Interviewer: The target is a serine/threonine protein phosphatase from Arthrobacter, or possibly one domain of it: MVTPLPAQNTFDHLRSSDGEHVGYINLTQDGRFVPFDLLHRQRAEPMDLDEAENLLDELGLRMFTEDWWLIRDGQQEKVLICEIRRDSISVARAMPGTIAKSVDLTETIDLPLPTDRLVQTGQSA

The starting binder is a nanobody: QVQLVESGGALVQPGGSLRLSCAASGFTFPIIFARWYRQAPGKEREWVAGMYDLINLISYEDSVKGRFTISRDDARNTVYLQMNSLKPEDTAVYYCNVYSGRSYWGQGTQVTVSS

A model of the two together, with the target as the first chain:
């Protein structure tokens, strides 16, 4: 189950080291902060600002280099993230039989964010 | 270039008042909220007050409630801390903290409360 980013009081978080957009932070009504990654997924329970900033800075852009599985018709297909936009994500099929990660750029799939069709530990599904 | 410049720190007697200012300049993104922190000698920096306009929340550390008031002047792009009924335990360097895409900190202004 996926929950959308809160529509109100959610703002961009830029990594302190280079200014790169690495996620979102929601300011709760009681003055705490909820970190969300670039895929709009909640990464922790409400916390102090410095903790939320550090968490997102540590996550950074690592999702581009990690393994993902696309859920299609109850099946899982290994994909890599090609592009993350504010409200969508493009993924492509990982090329079979290669040691290095590579993708078939002619067959990218666009998904809206948030999505429950992308998982990192998909072999357990 | 982003700058936060605190001013208004001084030596005052117990029971006195000070108004601290934090002038912000060079920001390309909106300032989402502002906070004041302080650090007494030999202690960790601690939160004092926060102003979170988006949720209509102003909050204070318990020991300063009723004595300190945070406010903001958007025309001057400045955050203030009005400190009344000052006590020796309020002696510290006071830091402005704003969030604009990330946290930014000023260099601090010294407040000394001594008879």
């Amino acid at each position: 189950m996926v929950t959308p980013l809160p529509a109100q009081n959610t703002f961009d978080h830029l990594r302190s080291s280079d200014g790169e957009h690495v996620g979102y932070i929601n300011l709760t009504q009681d003055g705490r902060f909820v970190p969300f990654d670039l895929l709009h997924r909640q990464r922790a329970e409400p916390m102090d600002l410095d903790e939320a900033e550090n968490l997102l800075d540590e996550l950074g852009l690592r999702m581009f280099t990690e393994d993902w599985w696309l859920i299609r018709d109850g099946q899982q297909e290994k994909v890599l993230i090609c592009e993350i936009r504010r409200d969508s994500i493009s993924v492509a099929r990982a090329m079979p039989g290669t040691i290095a990660k590579s993708v078939d750029l002619t067959e990218t799939i666009d998904l809206p964010l948030p999505t429950d069709r992308l998982v990192q530990t998909g072999q357990s599904a | 270039q982003v700058q936060l410049v605190e001013s208004g720190g001084a030596l005052v007697q117990p029971g006195g008042s000070l108004r601290l200012s934090c002038a912000a300049s060079g920001f390309t993104f909106p300032i989402i909220f502002a906070r004041w922190y302080r650090q007494a000698p030999g202690k960790e920096r601690e939160w004092v007050a926060g102003m979170y306009d988006l949720i209509n929340l102003i909050s204070y550390e318990d020991s300063v409630k009723g004595r300190f008031t945070i406010s903001r002047d958007d025309a001057r792009n400045t955050v203030y801390l009005q400190m009344n009924s000052l006590k020796p335990e309020d002696t510290a360097v006071y830091y402005c903290n704003v969030y604009s895409g990330r946290s930014y900190w000023g260099q601090g202004t010294q407040v000394t409360v001594s008879s």

Where do they meet?

Designer: At a site combining the target's hydrophobic F11, L14, L27 and F33 with a helical stretch bearing L49, D50 and E53. All three nanobody CDR loops touch the site, and numbering runs sequentially along each chain, without an antibody scheme. Every structure and effect here is a computed prediction, with no experiment behind it.

Interviewer: The first variant makes two substitutions in the binder, L57->H and G101->Y. What happens?

Designer: The pair is predicted to stabilize the complex and becomes the baseline, the design against which new variants are compared. In CDR3, Y101 keeps glycine's backbone hydrogen bonds to target H13 and L14 and adds a ring lying against target F11, D12 and L14. In CDR2, H57 only grazes the target, as leucine does. Some neighboring contacts shift too. The ring is the likelier contributor, though the substitutions come together.

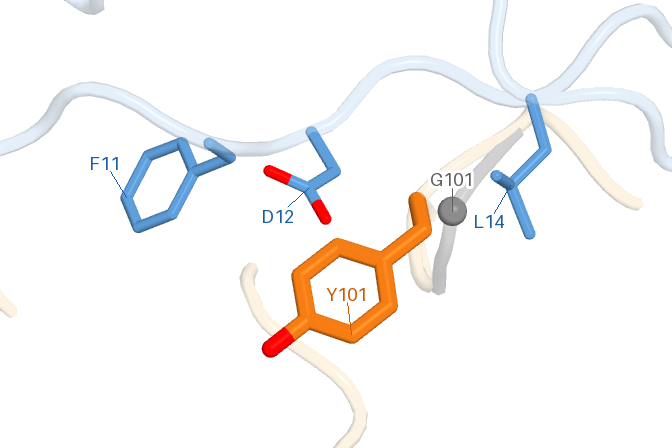
G101->Y is shown with the old side chain in gray, the new one in orange, and target F11, D12 and L14 in blue. These views use one predicted model apiece and draw its polar contacts as dashes; the text goes by what most predictions agree on, which may be fewer bonds.

Interviewer: What about Y101->K with R102->Q?

Designer: That is predicted to destabilize the complex greatly. K101 forms a salt bridge with target D12 but gives up contact with F11 and the backbone bond to H13. R102 rests on target L14 and hydrogen-bonds to the backbone of R15 and S16, whereas glutamine merely brushes them. The new charge pair apparently cannot repay those losses.

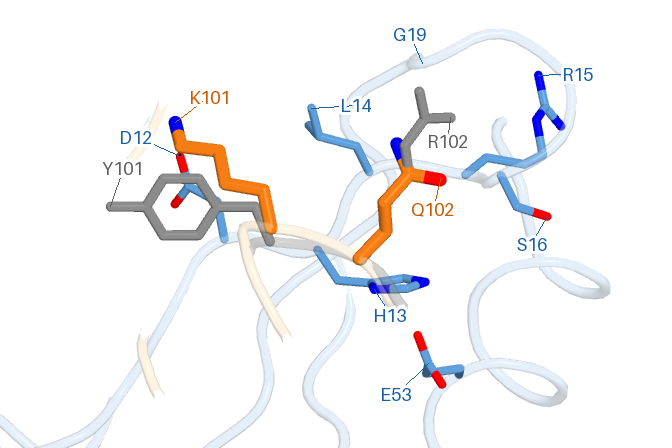
Y101->K and R102->Q appear with target residues including D12, L14, R15 and S16.

Interviewer: And Y101->I alone?

Designer: Strong destabilization is predicted. No reliable binding arrangement emerges, so there are no new contacts to read. Isoleucine is hydrophobic, but its branched shape may be a poor replacement for a flat ring spanning target F11, D12 and L14.

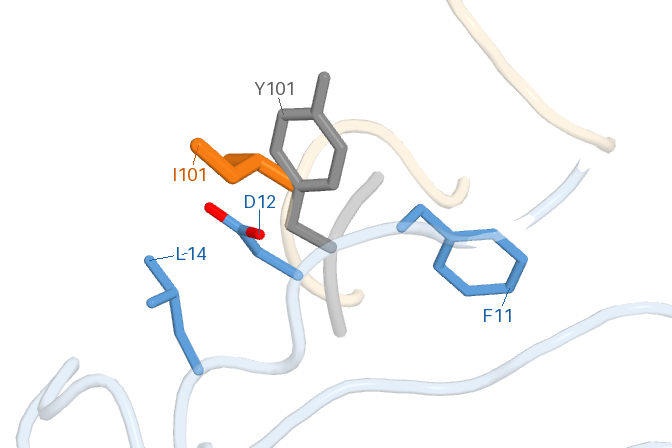
Y101->I is drawn beside target F11, D12 and L14.

Interviewer: How does Y99->K fare with Y101->S?

Designer: It is predicted to destabilize the complex severely, again without a dependable pose. In the baseline, Y99 hydrogen-bonds to target H13 and leans on L49 and E53. Removing both tyrosines probably strips CDR3 of much of its contact surface, though their shares cannot be separated.

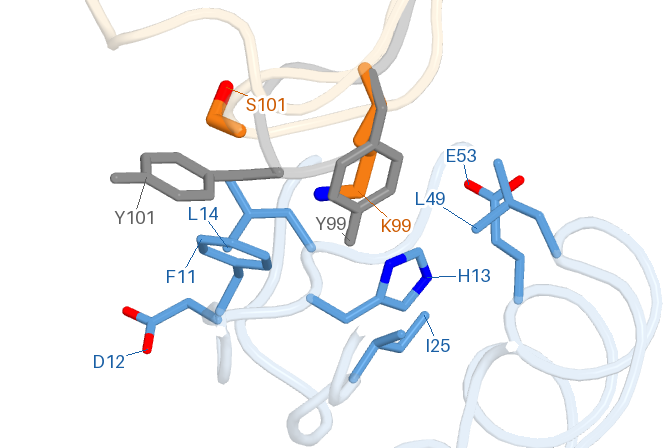
Y99->K and Y101->S are laid onto the baseline pose, with target residues including F11, H13, L49 and E53.

Interviewer: Suppose Y101->S comes with H57->D.

Designer: The complex is predicted to be less stable, so the baseline stands. Serine retains the backbone bond and packing with target L14 but loses target F11 and D12, while R102 loses its bond to target S16. D57 makes no lasting contact, perhaps because its negative charge disfavors the nearby target D30.

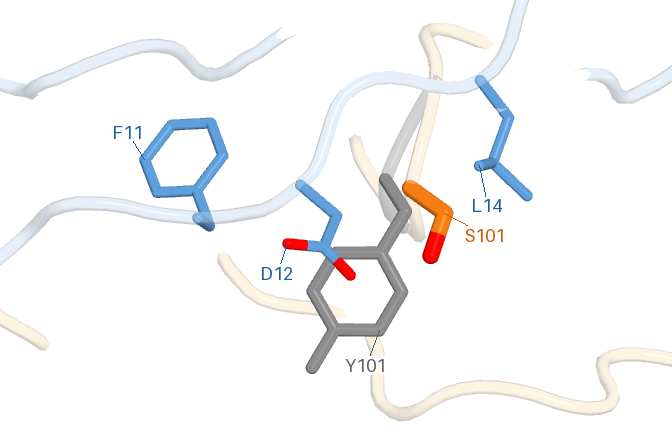
Y101->S is shown with target F11, D12 and L14.

Interviewer: What does Y52->M do in CDR2?

Designer: It is predicted to destabilize the complex, and tyrosine stays. Both side chains sit against target L27, so the contacts don't explain the difference. Methionine's greater flexibility is one possible cost.

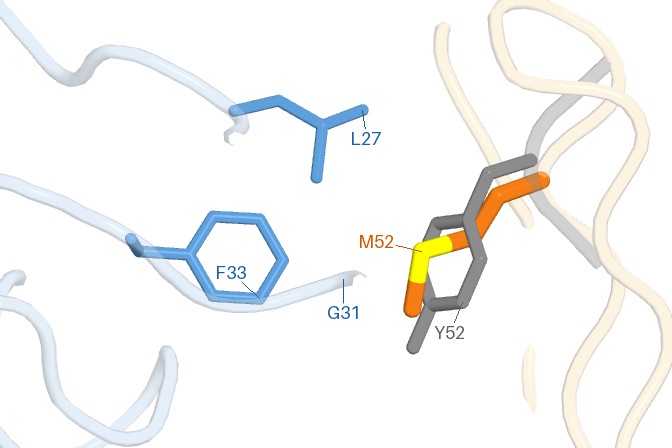
Y52->M appears near target L27, G31 and F33.

Interviewer: And N97->K in CDR3?

Designer: This substitution is predicted to stabilize the complex, and it joins the baseline. Asparagine hardly reaches target L49, while the longer, positively charged lysine forms salt bridges with target D50 and E53. Binder R35 also gains a salt bridge to target D48, and binder F33 picks up target F11 and L27 as Y52 lets go of L27. Matching the acidic patch with positive charge is a plausible reason for the gain.

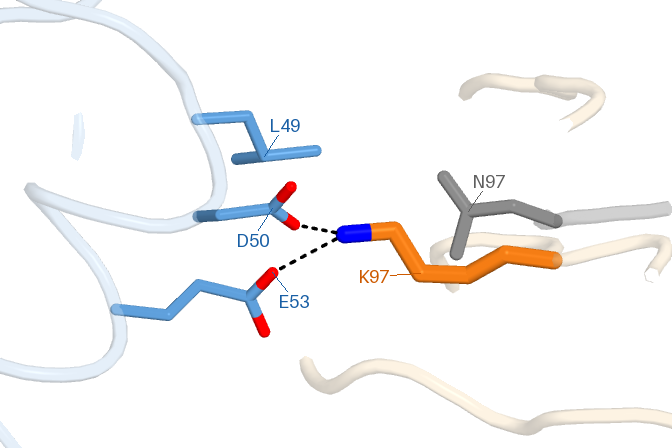
N97->K is drawn with target L49, D50 and E53.

Interviewer: What follows from I55->F in CDR2?

Designer: A large predicted loss of stability. Phenylalanine keeps isoleucine's contacts with target L27 and Q29 and even adds N9, so the contacts alone don't account for it. The ring may be too bulky to sit comfortably; touching more of the target need not mean fitting it better.

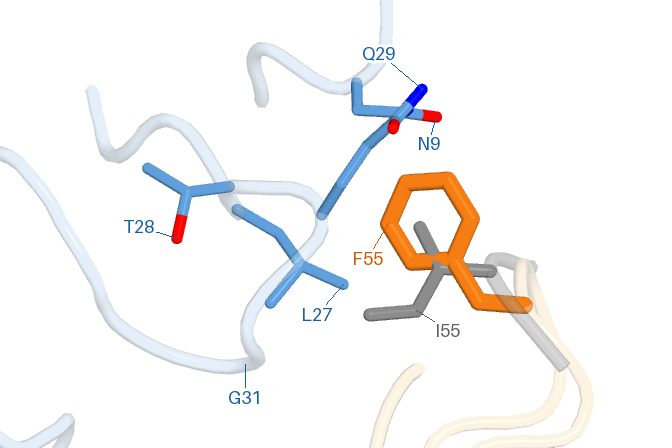
I55->F is shown among target N9, L27, T28, Q29 and G31.

Interviewer: How about I55->Y together with Y99->M?

Designer: They are predicted to destabilize the complex sharply, leaving no trustworthy pose. Tyrosine puts another large ring where isoleucine meets target L27 and Q29, and methionine lacks the ring and hydroxyl that Y99 offers near target H13. Either or both could be responsible.

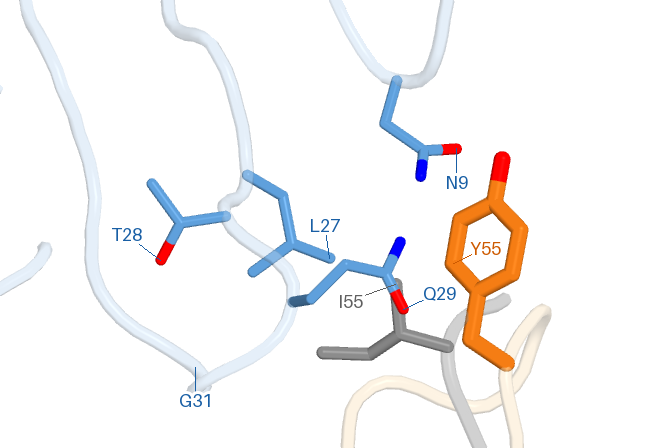
I55->Y is laid onto the baseline pose beside target N9, L27, T28, Q29 and G31.

Interviewer: What about H57->K?

Designer: Predicted stability is essentially unchanged, so H57 remains. Lysine settles against target D30 and G31, which histidine only skims, but no salt bridge appears. Closer contact with this loop seems to add little.

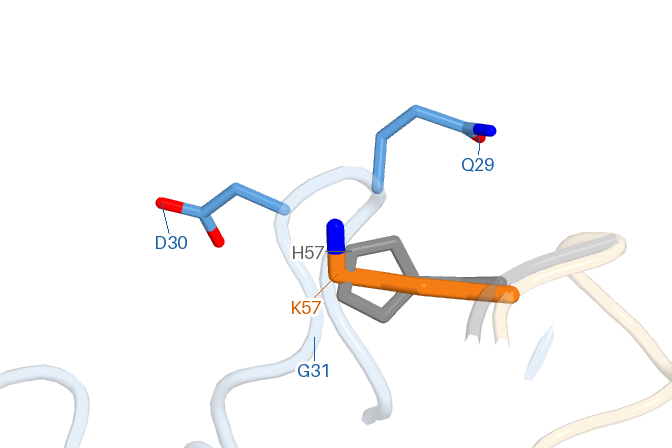
H57->K appears with target Q29, D30 and G31.

Interviewer: And R102->L?

Designer: It is predicted to destabilize the complex greatly. Leucine still meets target L14, but its side chain cannot make arginine's hydrogen bond to the backbone of target S16. Nearby, Y99 loses its bond to target H13 and its packing with E53, and Y101 loses target F11. Arginine's long polar reach may help hold the whole loop in place.

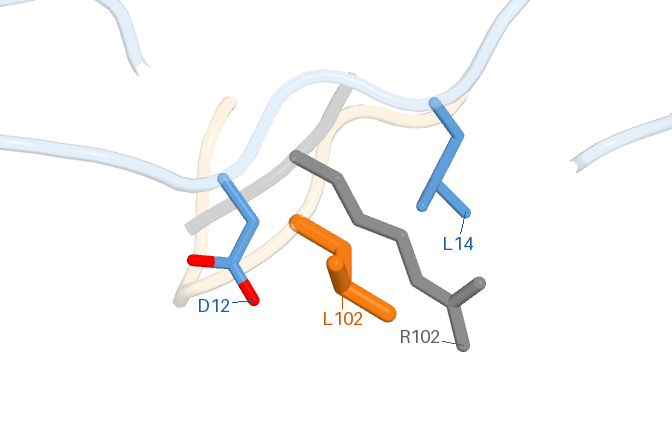
R102->L is shown with target D12 and L14, the old binder laid onto the new pose.

Interviewer: In the binder's CDR1, what does F33->L do?

Designer: It is predicted to leave stability about the same and isn't carried forward. Leucine keeps contact with the target's own F33 and L49 but loses target F11 and L27. Binder Y52 gains target L27 and G31, which may compensate for the smaller side chain.

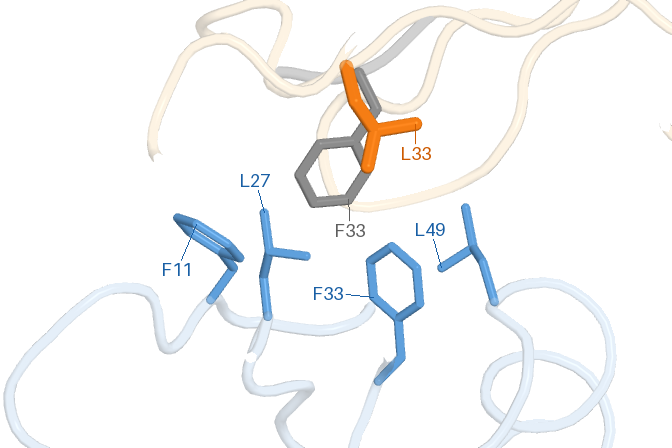
Binder F33->L is drawn with target F11, L27, F33 and L49.

Interviewer: What happens with I32->L and L54->I?

Designer: Together they are predicted to stabilize the complex, and both enter the baseline. Position 32 in CDR1 and position 54 in CDR2 each stay against target F11, while I54 adds target N9 and H57 gains packing with target D30. These swaps change branching without changing size, which suggests a better fit around F11. Neither can take the credit alone.

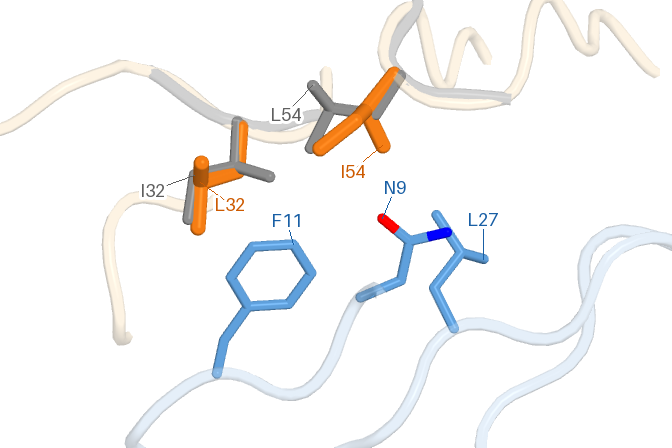
I32->L and L54->I appear with target N9, F11 and L27.

Interviewer: And S103->A in CDR3?

Designer: The prediction is a much less stable complex. Serine hydrogen-bonds to target E53 through both its side chain and its backbone, and alanine keeps neither bond. Also lost are the R35 salt bridge to target D50, the I54 contact with target F11 and the Y99 bond to target H13. One small hydroxyl may therefore help set the binder's position across the site.

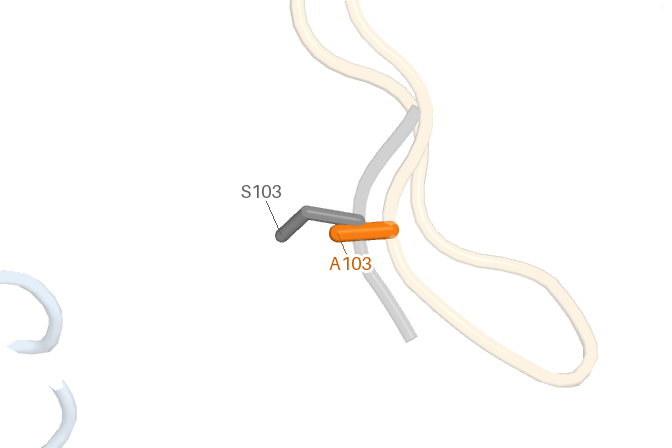
S103->A is shown with the old binder laid onto the new pose and no target residue close enough to draw.

Interviewer: What about F29->S with D53->N?

Designer: Predicted stability hardly moves, and the baseline stays. Neither binder position holds a steady contact with the target before or after, which probably explains why losing a ring and a charge matters so little.

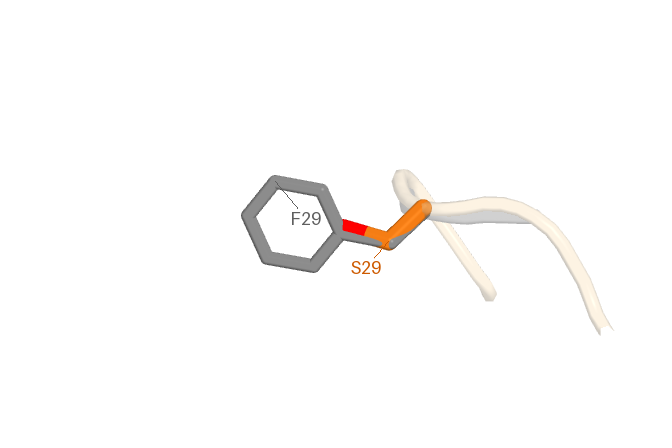
F29->S is shown with no target residue near enough to include.

Interviewer: And the binder's P30->D, also with D53->N?

Designer: This pair is predicted to be neutral too, and is set aside. Both positions remain without lasting target contacts. Y52 gains a contact with target G31, with no evident benefit.

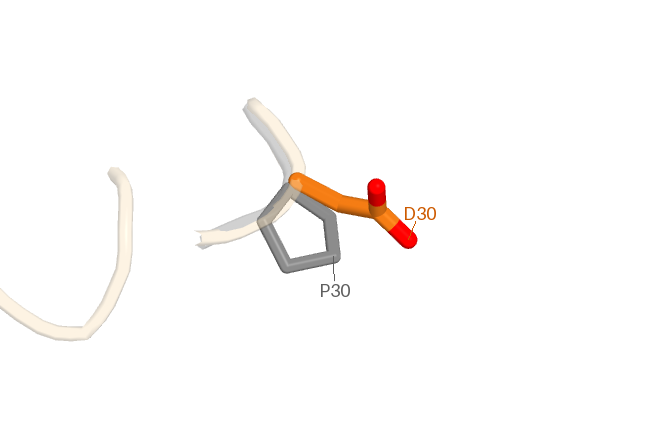
Binder P30->D appears with no target residue within drawing range.

Interviewer: What comes of I54->L with K97->S?

Designer: The complex is predicted to be about as stable as before, so I54 and K97 stay. Leucine keeps target F11 but loses N9. Serine gives up the salt bridges to target D50 and E53, and R35 loses its own to D50, while Y101 gains a backbone bond to target H13. The contacts don't readily explain so little change, and they caution against treating K97 as indispensable.

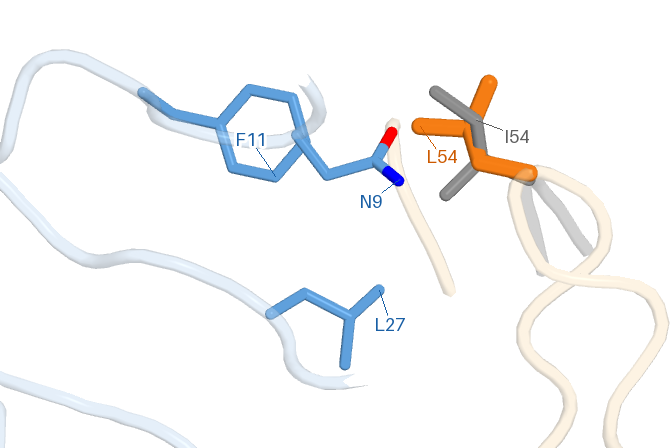
I54->L is drawn beside target N9, F11 and L27.

Interviewer: Which design comes out best overall?

Designer: The one carrying I32->L, L54->I, L57->H, N97->K and G101->Y. It is predicted to form a far more stable complex than the starting nanobody, with a confidently modelled interface.

Its sequence is: QVQLVESGGALVQPGGSLRLSCAASGFTFPILFARWYRQAPGKEREWVAGMYDIINHISYEDSVKGRFTISRDDARNTVYLQMNSLKPEDTAVYYCKVYSYRSYWGQGTQVTVSS

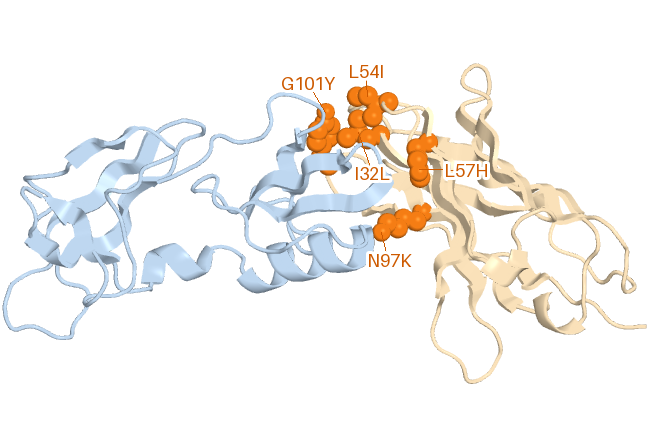
The whole final complex shows the target in pale blue, the binder in pale orange, and side chains that differ from the start as orange spheres.

Interviewer: So what does this target want from a binder?

Designer: The predictions favor a CDR3 that combines aromatic packing with specific hydrogen bonds. That means Y101 across target F11, D12 and L14, Y99 between target H13 and the helix, R102 reaching the backbone of target S16, and S103 bonded to target E53.

In CDR1 and CDR2, they favor well-fitted hydrophobic side chains: L32 and I54 around target F11, I55 against target L27 and Q29, tyrosine over methionine at 52, and either phenylalanine or leucine at binder position 33. Positive charge from R35 and K97 suits the target's acidic D48, D50 and E53, with framework Y37 also bonding to D50, although K97 can give way to serine when I54->L accompanies it.

Binder positions 29, 30 and 53 tolerate the substitutions tried, and 57 accepts lysine. The predictions argue against putting a bulky ring at 55, replacing the ring at 101, or removing the hydrogen-bonding side chains at 102 and 103.